The target is an HTH arsR-type domain-containing protein with the sequence: MNESTHGEKEKVLLVALKNDKHKRIILEILDNEQITHETLAGRVGVSAPTINWHIRHLKERGIVRADTNGRHTAYSIDHGYGELMHAIR

The starting nanobody, numbered sequentially along its chain, is: EVQLVESGGGLVQPGGSLRLSCTASGMGSLILIMGWYRQAPGNQRELAATITLFGGTIYADSVKGRFTISRDKNTVYLQMNSLKPEDTAVYYCHLLRLPPTGPNEDYWGQGTQVTVSS

All effects on binding described here, like the structures themselves, are computed predictions rather than experimental measurements.

## Position 99

With arginine in place of Pro99 in the binder's CDR3, the first candidate comes out ahead in the prediction and becomes the template, the design on which further substitutions are made. Both residues hydrogen-bond to target Lys23 through their backbone, and binder Thr52 loses its hydrogen bond to target Glu10, so the contacts do not explain the gain.

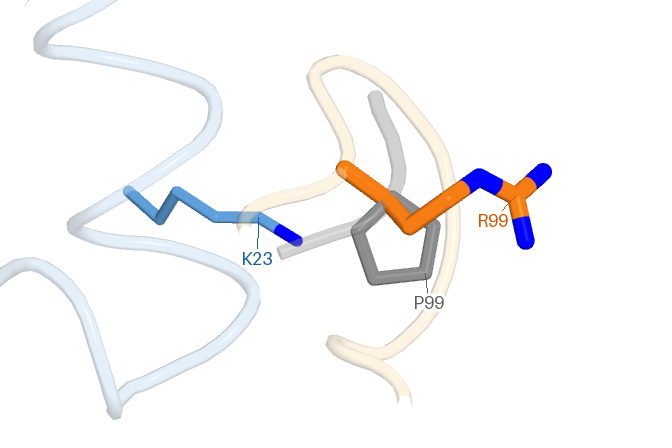
Arginine (orange) in place of Pro99 (gray), beside target Lys23 (blue). The close-ups each come from a single predicted structure, whose polar contacts are dashed; the description keeps to bonds found in a majority of the models.

## Position 54

Leucine in place of Phe54 in CDR2 is expected to reduce affinity sharply. The template's phenyl ring lies against target Glu10, Leu13, Leu84, Ala87 and Ile88, whereas the candidate cannot be placed reliably. Leucine may be too small to span this largely nonpolar patch.

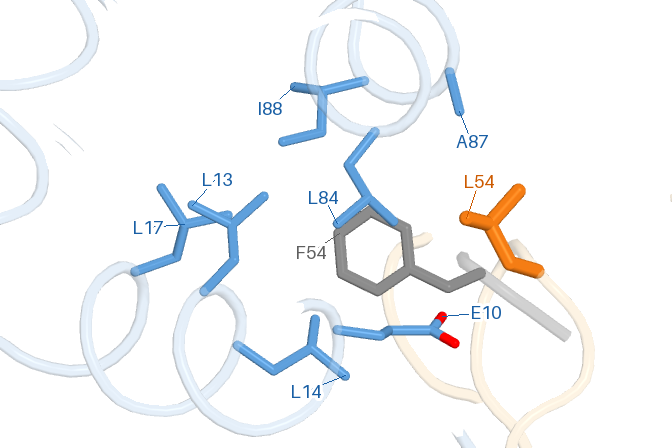
Leucine in place of Phe54, with target residues including Leu13, Leu84 and Ile88.

## Positions 98, 102 and 104

A candidate with tyrosine in place of Leu98, leucine in place of Gly102 and aspartate in place of Asn104 falls far behind in the prediction. All three original CDR3 residues engage target Lys23, through packing, a backbone hydrogen bond and another hydrogen bond, respectively. No dependable binding mode remains, although no single substitution can be blamed.

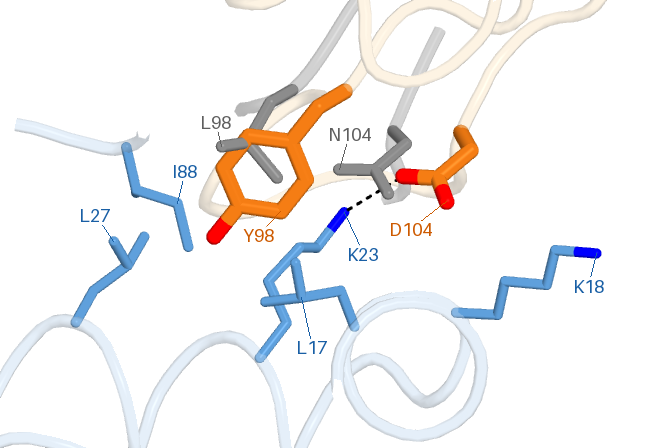
Tyrosine in place of Leu98 and aspartate in place of Asn104, near target Leu17, Lys23 and Ile88.

## Positions 30, 32 and 33

In CDR1, isoleucine in place of Leu30, tryptophan in place of Leu32 and tyrosine in place of Ile33 are together expected to reduce affinity greatly. The original aliphatic side chains cover target Ile88, Leu14 and Leu17. The candidate's placement is uncertain, perhaps because two bulky rings crowd this surface.

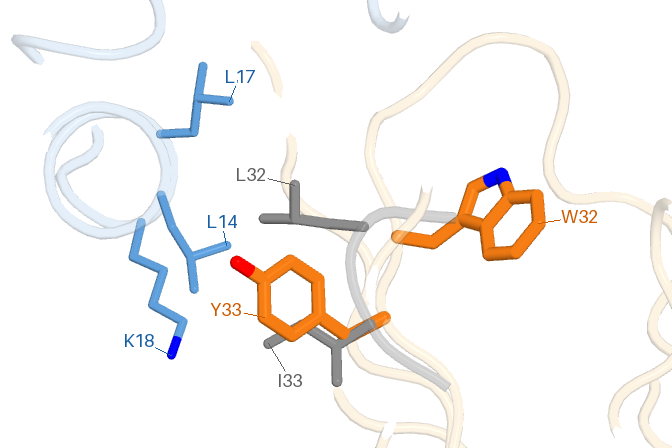
Tryptophan in place of Leu32 and tyrosine in place of Ile33, overlaid on the template's pose beside target Leu14, Leu17 and Lys18.

## Positions 54, 100 and 103

Tyrosine in place of Phe54, with lysine in place of both Pro100 and Pro103, comes out about level in the prediction and is not retained. The ring at 54 gives up target Leu13, Ala87 and Ile88 but gains Leu14 and a hydrogen bond to the Leu84 backbone. Where the prolines only graze the target, the lysines rest against its Leu27 and Asp20, respectively. These and other contact shifts may offset one another.

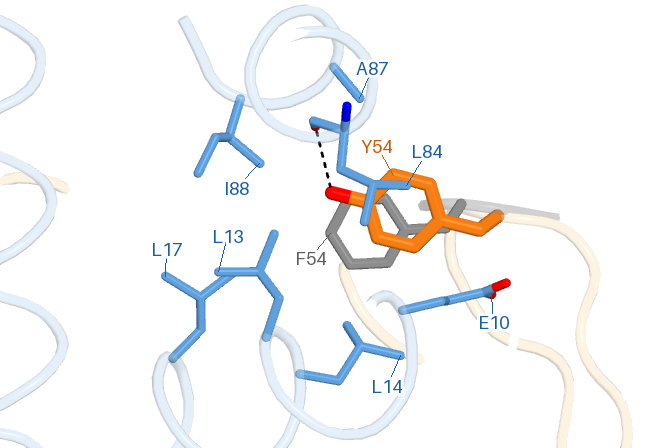
Tyrosine in place of Phe54, with target residues including Glu10, Leu14 and Leu84.

## Position 104

Glutamate in place of Asn104 leaves the candidate far behind in the prediction. The asparagine hydrogen-bonds to target Lys23 and the backbone of target Leu17, and without it no convincing complex emerges. Glutamate is longer and lacks the amide donor, which probably outweighs any attraction to the lysine.

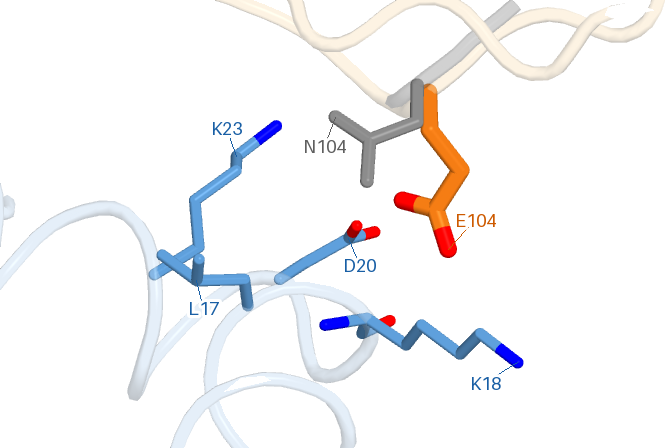
Glutamate in place of Asn104, overlaid on the template's pose near target Leu17, Asp20 and Lys23.

## Positions 32 and 99

Lysine in place of both Leu32 and Arg99 is expected to reduce affinity severely. In the template, Leu32 covers target Leu14 and Leu17, while Arg99 bonds through its backbone. The candidate has no well-defined position, plausibly because a charge at 32 suits those leucines poorly, though that substitution is not isolated.

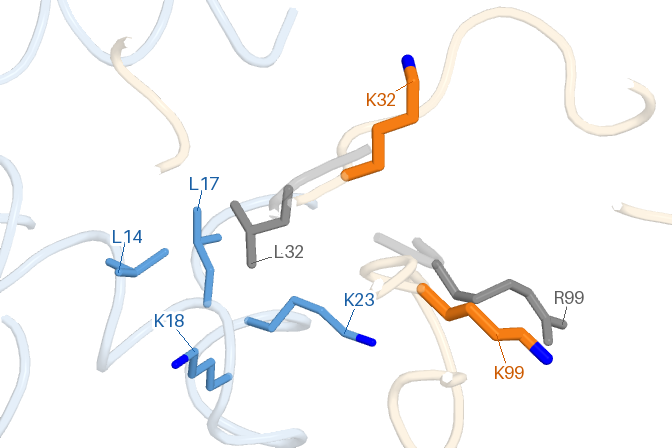
Lysine in place of Leu32 and Arg99, overlaid on the template's pose with target Leu14, Leu17 and Lys23.

## Positions 52 and 100

Serine in place of Thr52 and arginine in place of Pro100 are expected to enhance affinity, and both enter the template. The old residues make only glancing contact. Ser52 now sits against target Leu14, while Arg100 lies along target Leu27, forms a salt bridge with Asp31 and hydrogen-bonds to the Ile88 backbone. Arginine's long stem and charged tip appear to suit this mixed surface. Binder Phe54, Leu96 and Leu98 also gain packing.

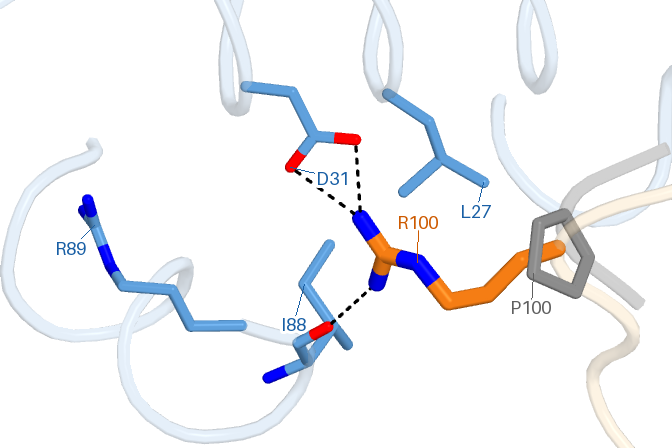
Arginine in place of Pro100, with target Leu27, Asp31, Ile88 and Arg89.

## Positions 54, 99 and 102

Combining valine in place of Phe54 with asparagine in place of both Arg99 and Gly102 puts the candidate far behind in the prediction. No trustworthy arrangement replaces the ring's broad packing and the backbone bonds from 99 and 102 to target Lys23. The earlier leucine result suggests that losing the ring could be enough, but the asparagines may contribute.

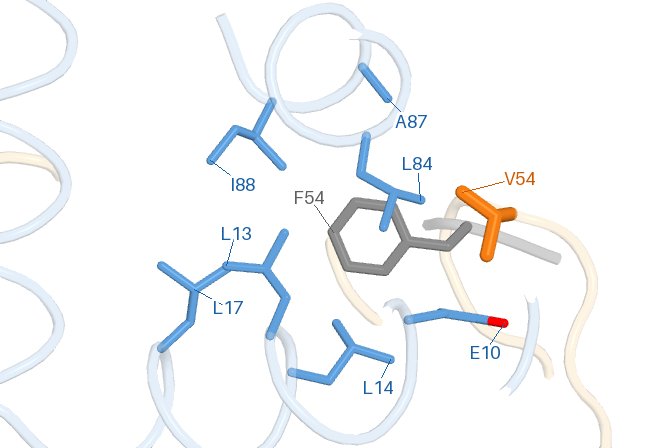
Valine in place of Phe54, with target residues including Leu13, Leu14 and Leu84.

## Position 100

Valine in place of Arg100 is expected to reduce affinity. Short and uncharged, it only brushes target Leu27 and makes neither the salt bridge nor the hydrogen bond, while binder Leu98 loses target Ile88. This single substitution supports a contribution from Arg100 itself.

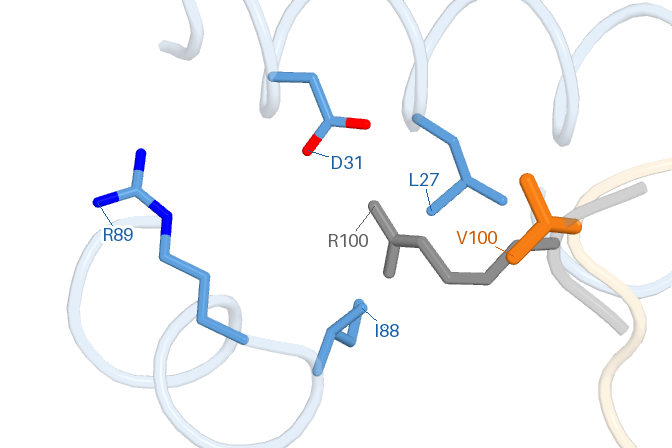
Valine in place of Arg100, near target Leu27, Asp31 and Ile88.

## Position 97

With isoleucine in place of Arg97, predicted affinity is essentially unchanged, and the template stands. Neither side chain at this CDR3 position makes lasting contact with the target, which probably explains the tolerance.

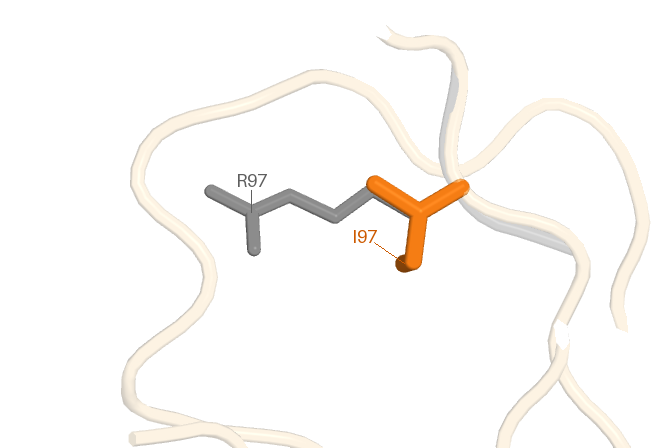
Isoleucine in place of Arg97, with no target residue near enough to show.

## Positions 30, 56 and 97

Isoleucine in place of each of Leu30, Gly56 and Arg97 comes out ahead in the prediction, giving a new template. Whereas Gly56 in CDR2 scarcely reaches target Glu10, Ile56 lies against Glu10, Lys11 and Leu14. Position 30 keeps target Ile88, and 97 still has no steady partner. Binder Ile33 gains target Lys18, while Phe54 releases target Ala87 and Ile88. The added nonpolar surface at 56 is a plausible but unproven source of the gain.

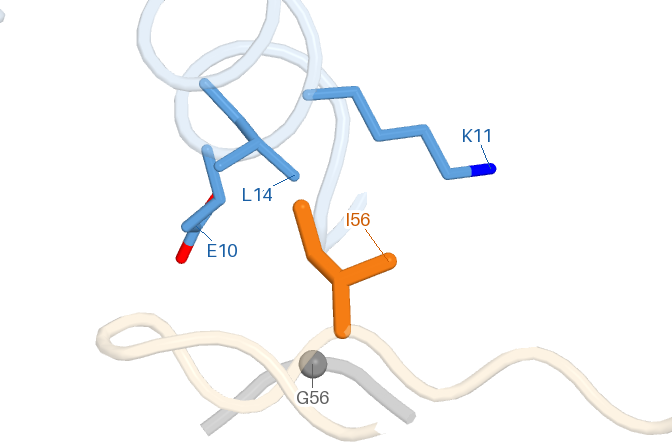
Isoleucine in place of Gly56, beside target Glu10, Lys11 and Leu14.

## Position 53

Phenylalanine in place of Leu53 comes out behind in the prediction. It keeps the leucine's contact with target Ala87 and adds Ile88, which binder Phe54 also regains but Leu98 loses. The larger CDR2 side chain may therefore compete with CDR3 for the same surface.

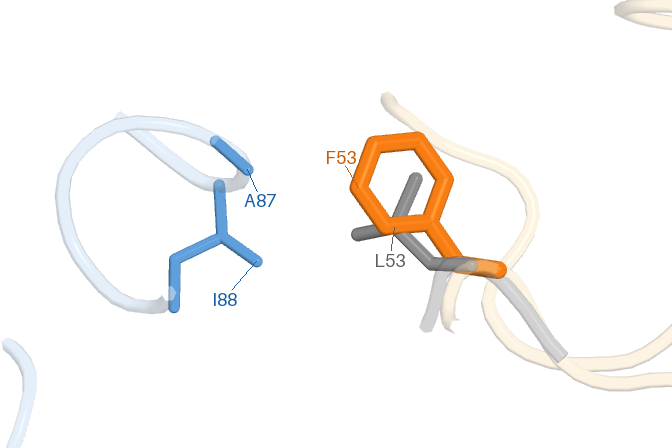
Phenylalanine in place of Leu53, beside target Ala87 and Ile88.

## Positions 32 and 104

Phenylalanine in place of Leu32, together with proline in place of Asn104, is expected to reduce affinity greatly. The bound orientation becomes doubtful. Proline cannot reproduce the asparagine's hydrogen bonds to target Leu17 and Lys23, and the phenyl ring may crowd target Leu14 and Leu17; either could be responsible.

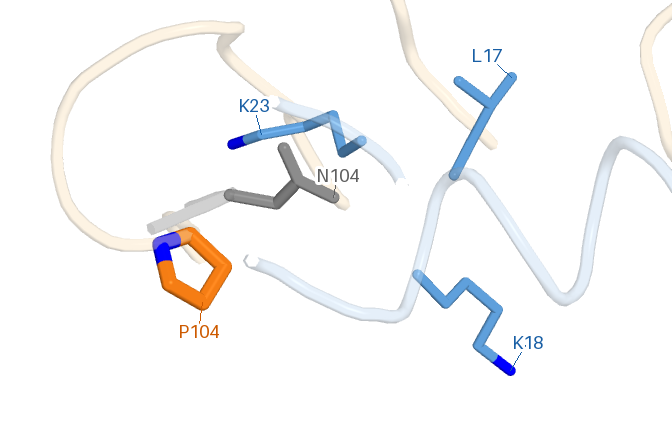
Proline in place of Asn104, overlaid on the template's pose near target Leu17, Lys18 and Lys23.

## Position 104 revisited

On the current template, glutamate in place of Asn104 again falls far behind in the prediction, with no reliable complex. The contacts acquired at 56 and 100 apparently cannot compensate for the asparagine's bonds to target Leu17 and Lys23.

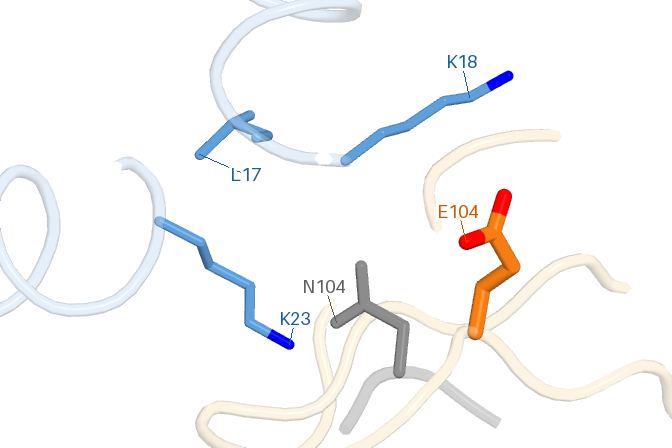
Glutamate in place of Asn104, with target Leu17, Lys18 and Lys23.

## Positions 30 and 56

Leucine in place of Ile30 and proline in place of Ile56 are expected to reduce affinity. Position 30 meets target Ile88 either way. Pro56 keeps target Glu10 and Lys11 but loses Leu14, and binder Leu96 parts from target Lys18. Poorer coverage of this helix may explain the decline, though the two substitutions are not separated.

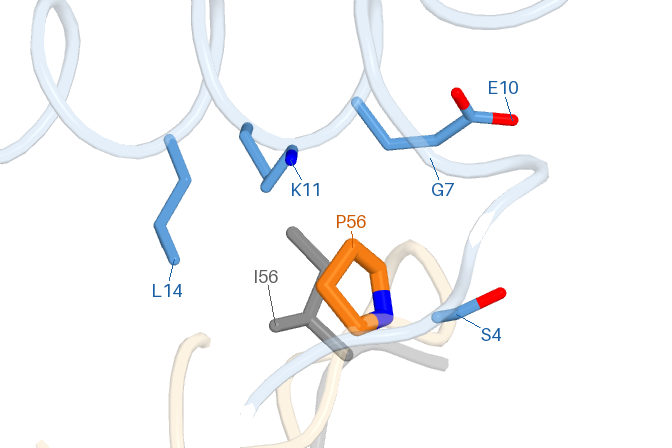
Proline in place of Ile56, with target residues including Glu10, Lys11 and Leu14.

## Positions 54 and 103

With glutamate in place of Phe54 and lysine in place of Pro103, the candidate trails far behind in the prediction and cannot be positioned with confidence. Pro103 hardly meets the target, and lysine there appears in an earlier, level candidate. Suspicion therefore falls on Glu54, which would bring a negative charge among the target's leucines and beside its Glu10.

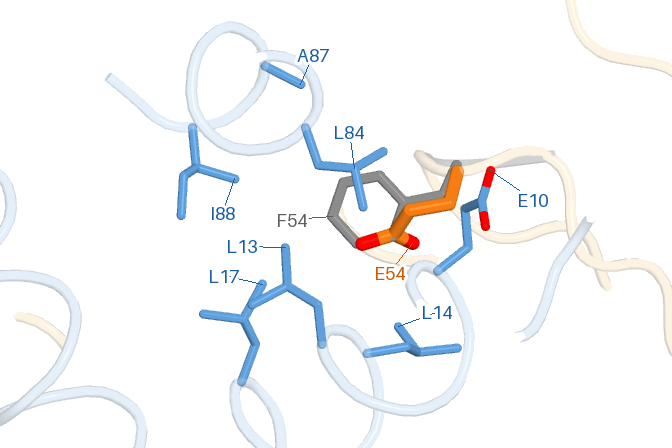
Glutamate in place of Phe54, overlaid on the template's pose with target residues including Glu10, Leu13 and Leu84.

## What the predictions favor

The best design carries Ile30, Ser52, Ile56, Ile97, Arg99 and Arg100. It comes out far ahead of the starting nanobody in the prediction, with a confidently modelled interface.

Its sequence is: EVQLVESGGGLVQPGGSLRLSCTASGMGSIILIMGWYRQAPGNQRELAATISLFGITIYADSVKGRFTISRDKNTVYLQMNSLKPEDTAVYYCHLLILRRTGPNEDYWGQGTQVTVSS

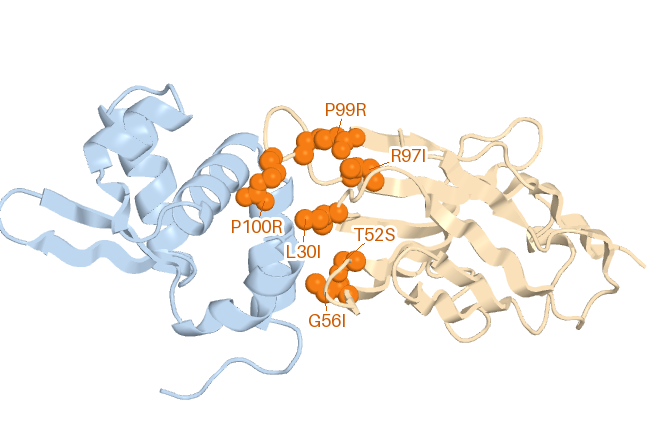
The final complex, with the target pale blue, the binder pale orange and side chains that differ from the start as orange spheres.

The predictions favor nonpolar coverage of the target's helical surface around Leu13, Leu14, Leu17 and Leu84. The binder supplies this with an aromatic ring at 54, where phenylalanine serves and tyrosine appears tolerated, and with aliphatic side chains at 32, 33 and 56, beside a small serine at 52. Binder Ile30, Leu53 and Leu98 extend the coverage to target Ala87 and Ile88.

In CDR3, they favor specific polar contacts: asparagine at 104 to link target Leu17 and Lys23, backbone bonds from 99 and 102 to that same lysine, and arginine at 100 to reach target Asp31 and the Ile88 backbone. Position 97 accepts either arginine or isoleucine.

They disfavor leucine at 54, glutamate at 104, valine at 100 and phenylalanine at 53. Combined substitutions also caution, less conclusively, against valine or glutamate at 54, charge or aromatic bulk at 32, proline at 56, and larger residues in place of Gly102.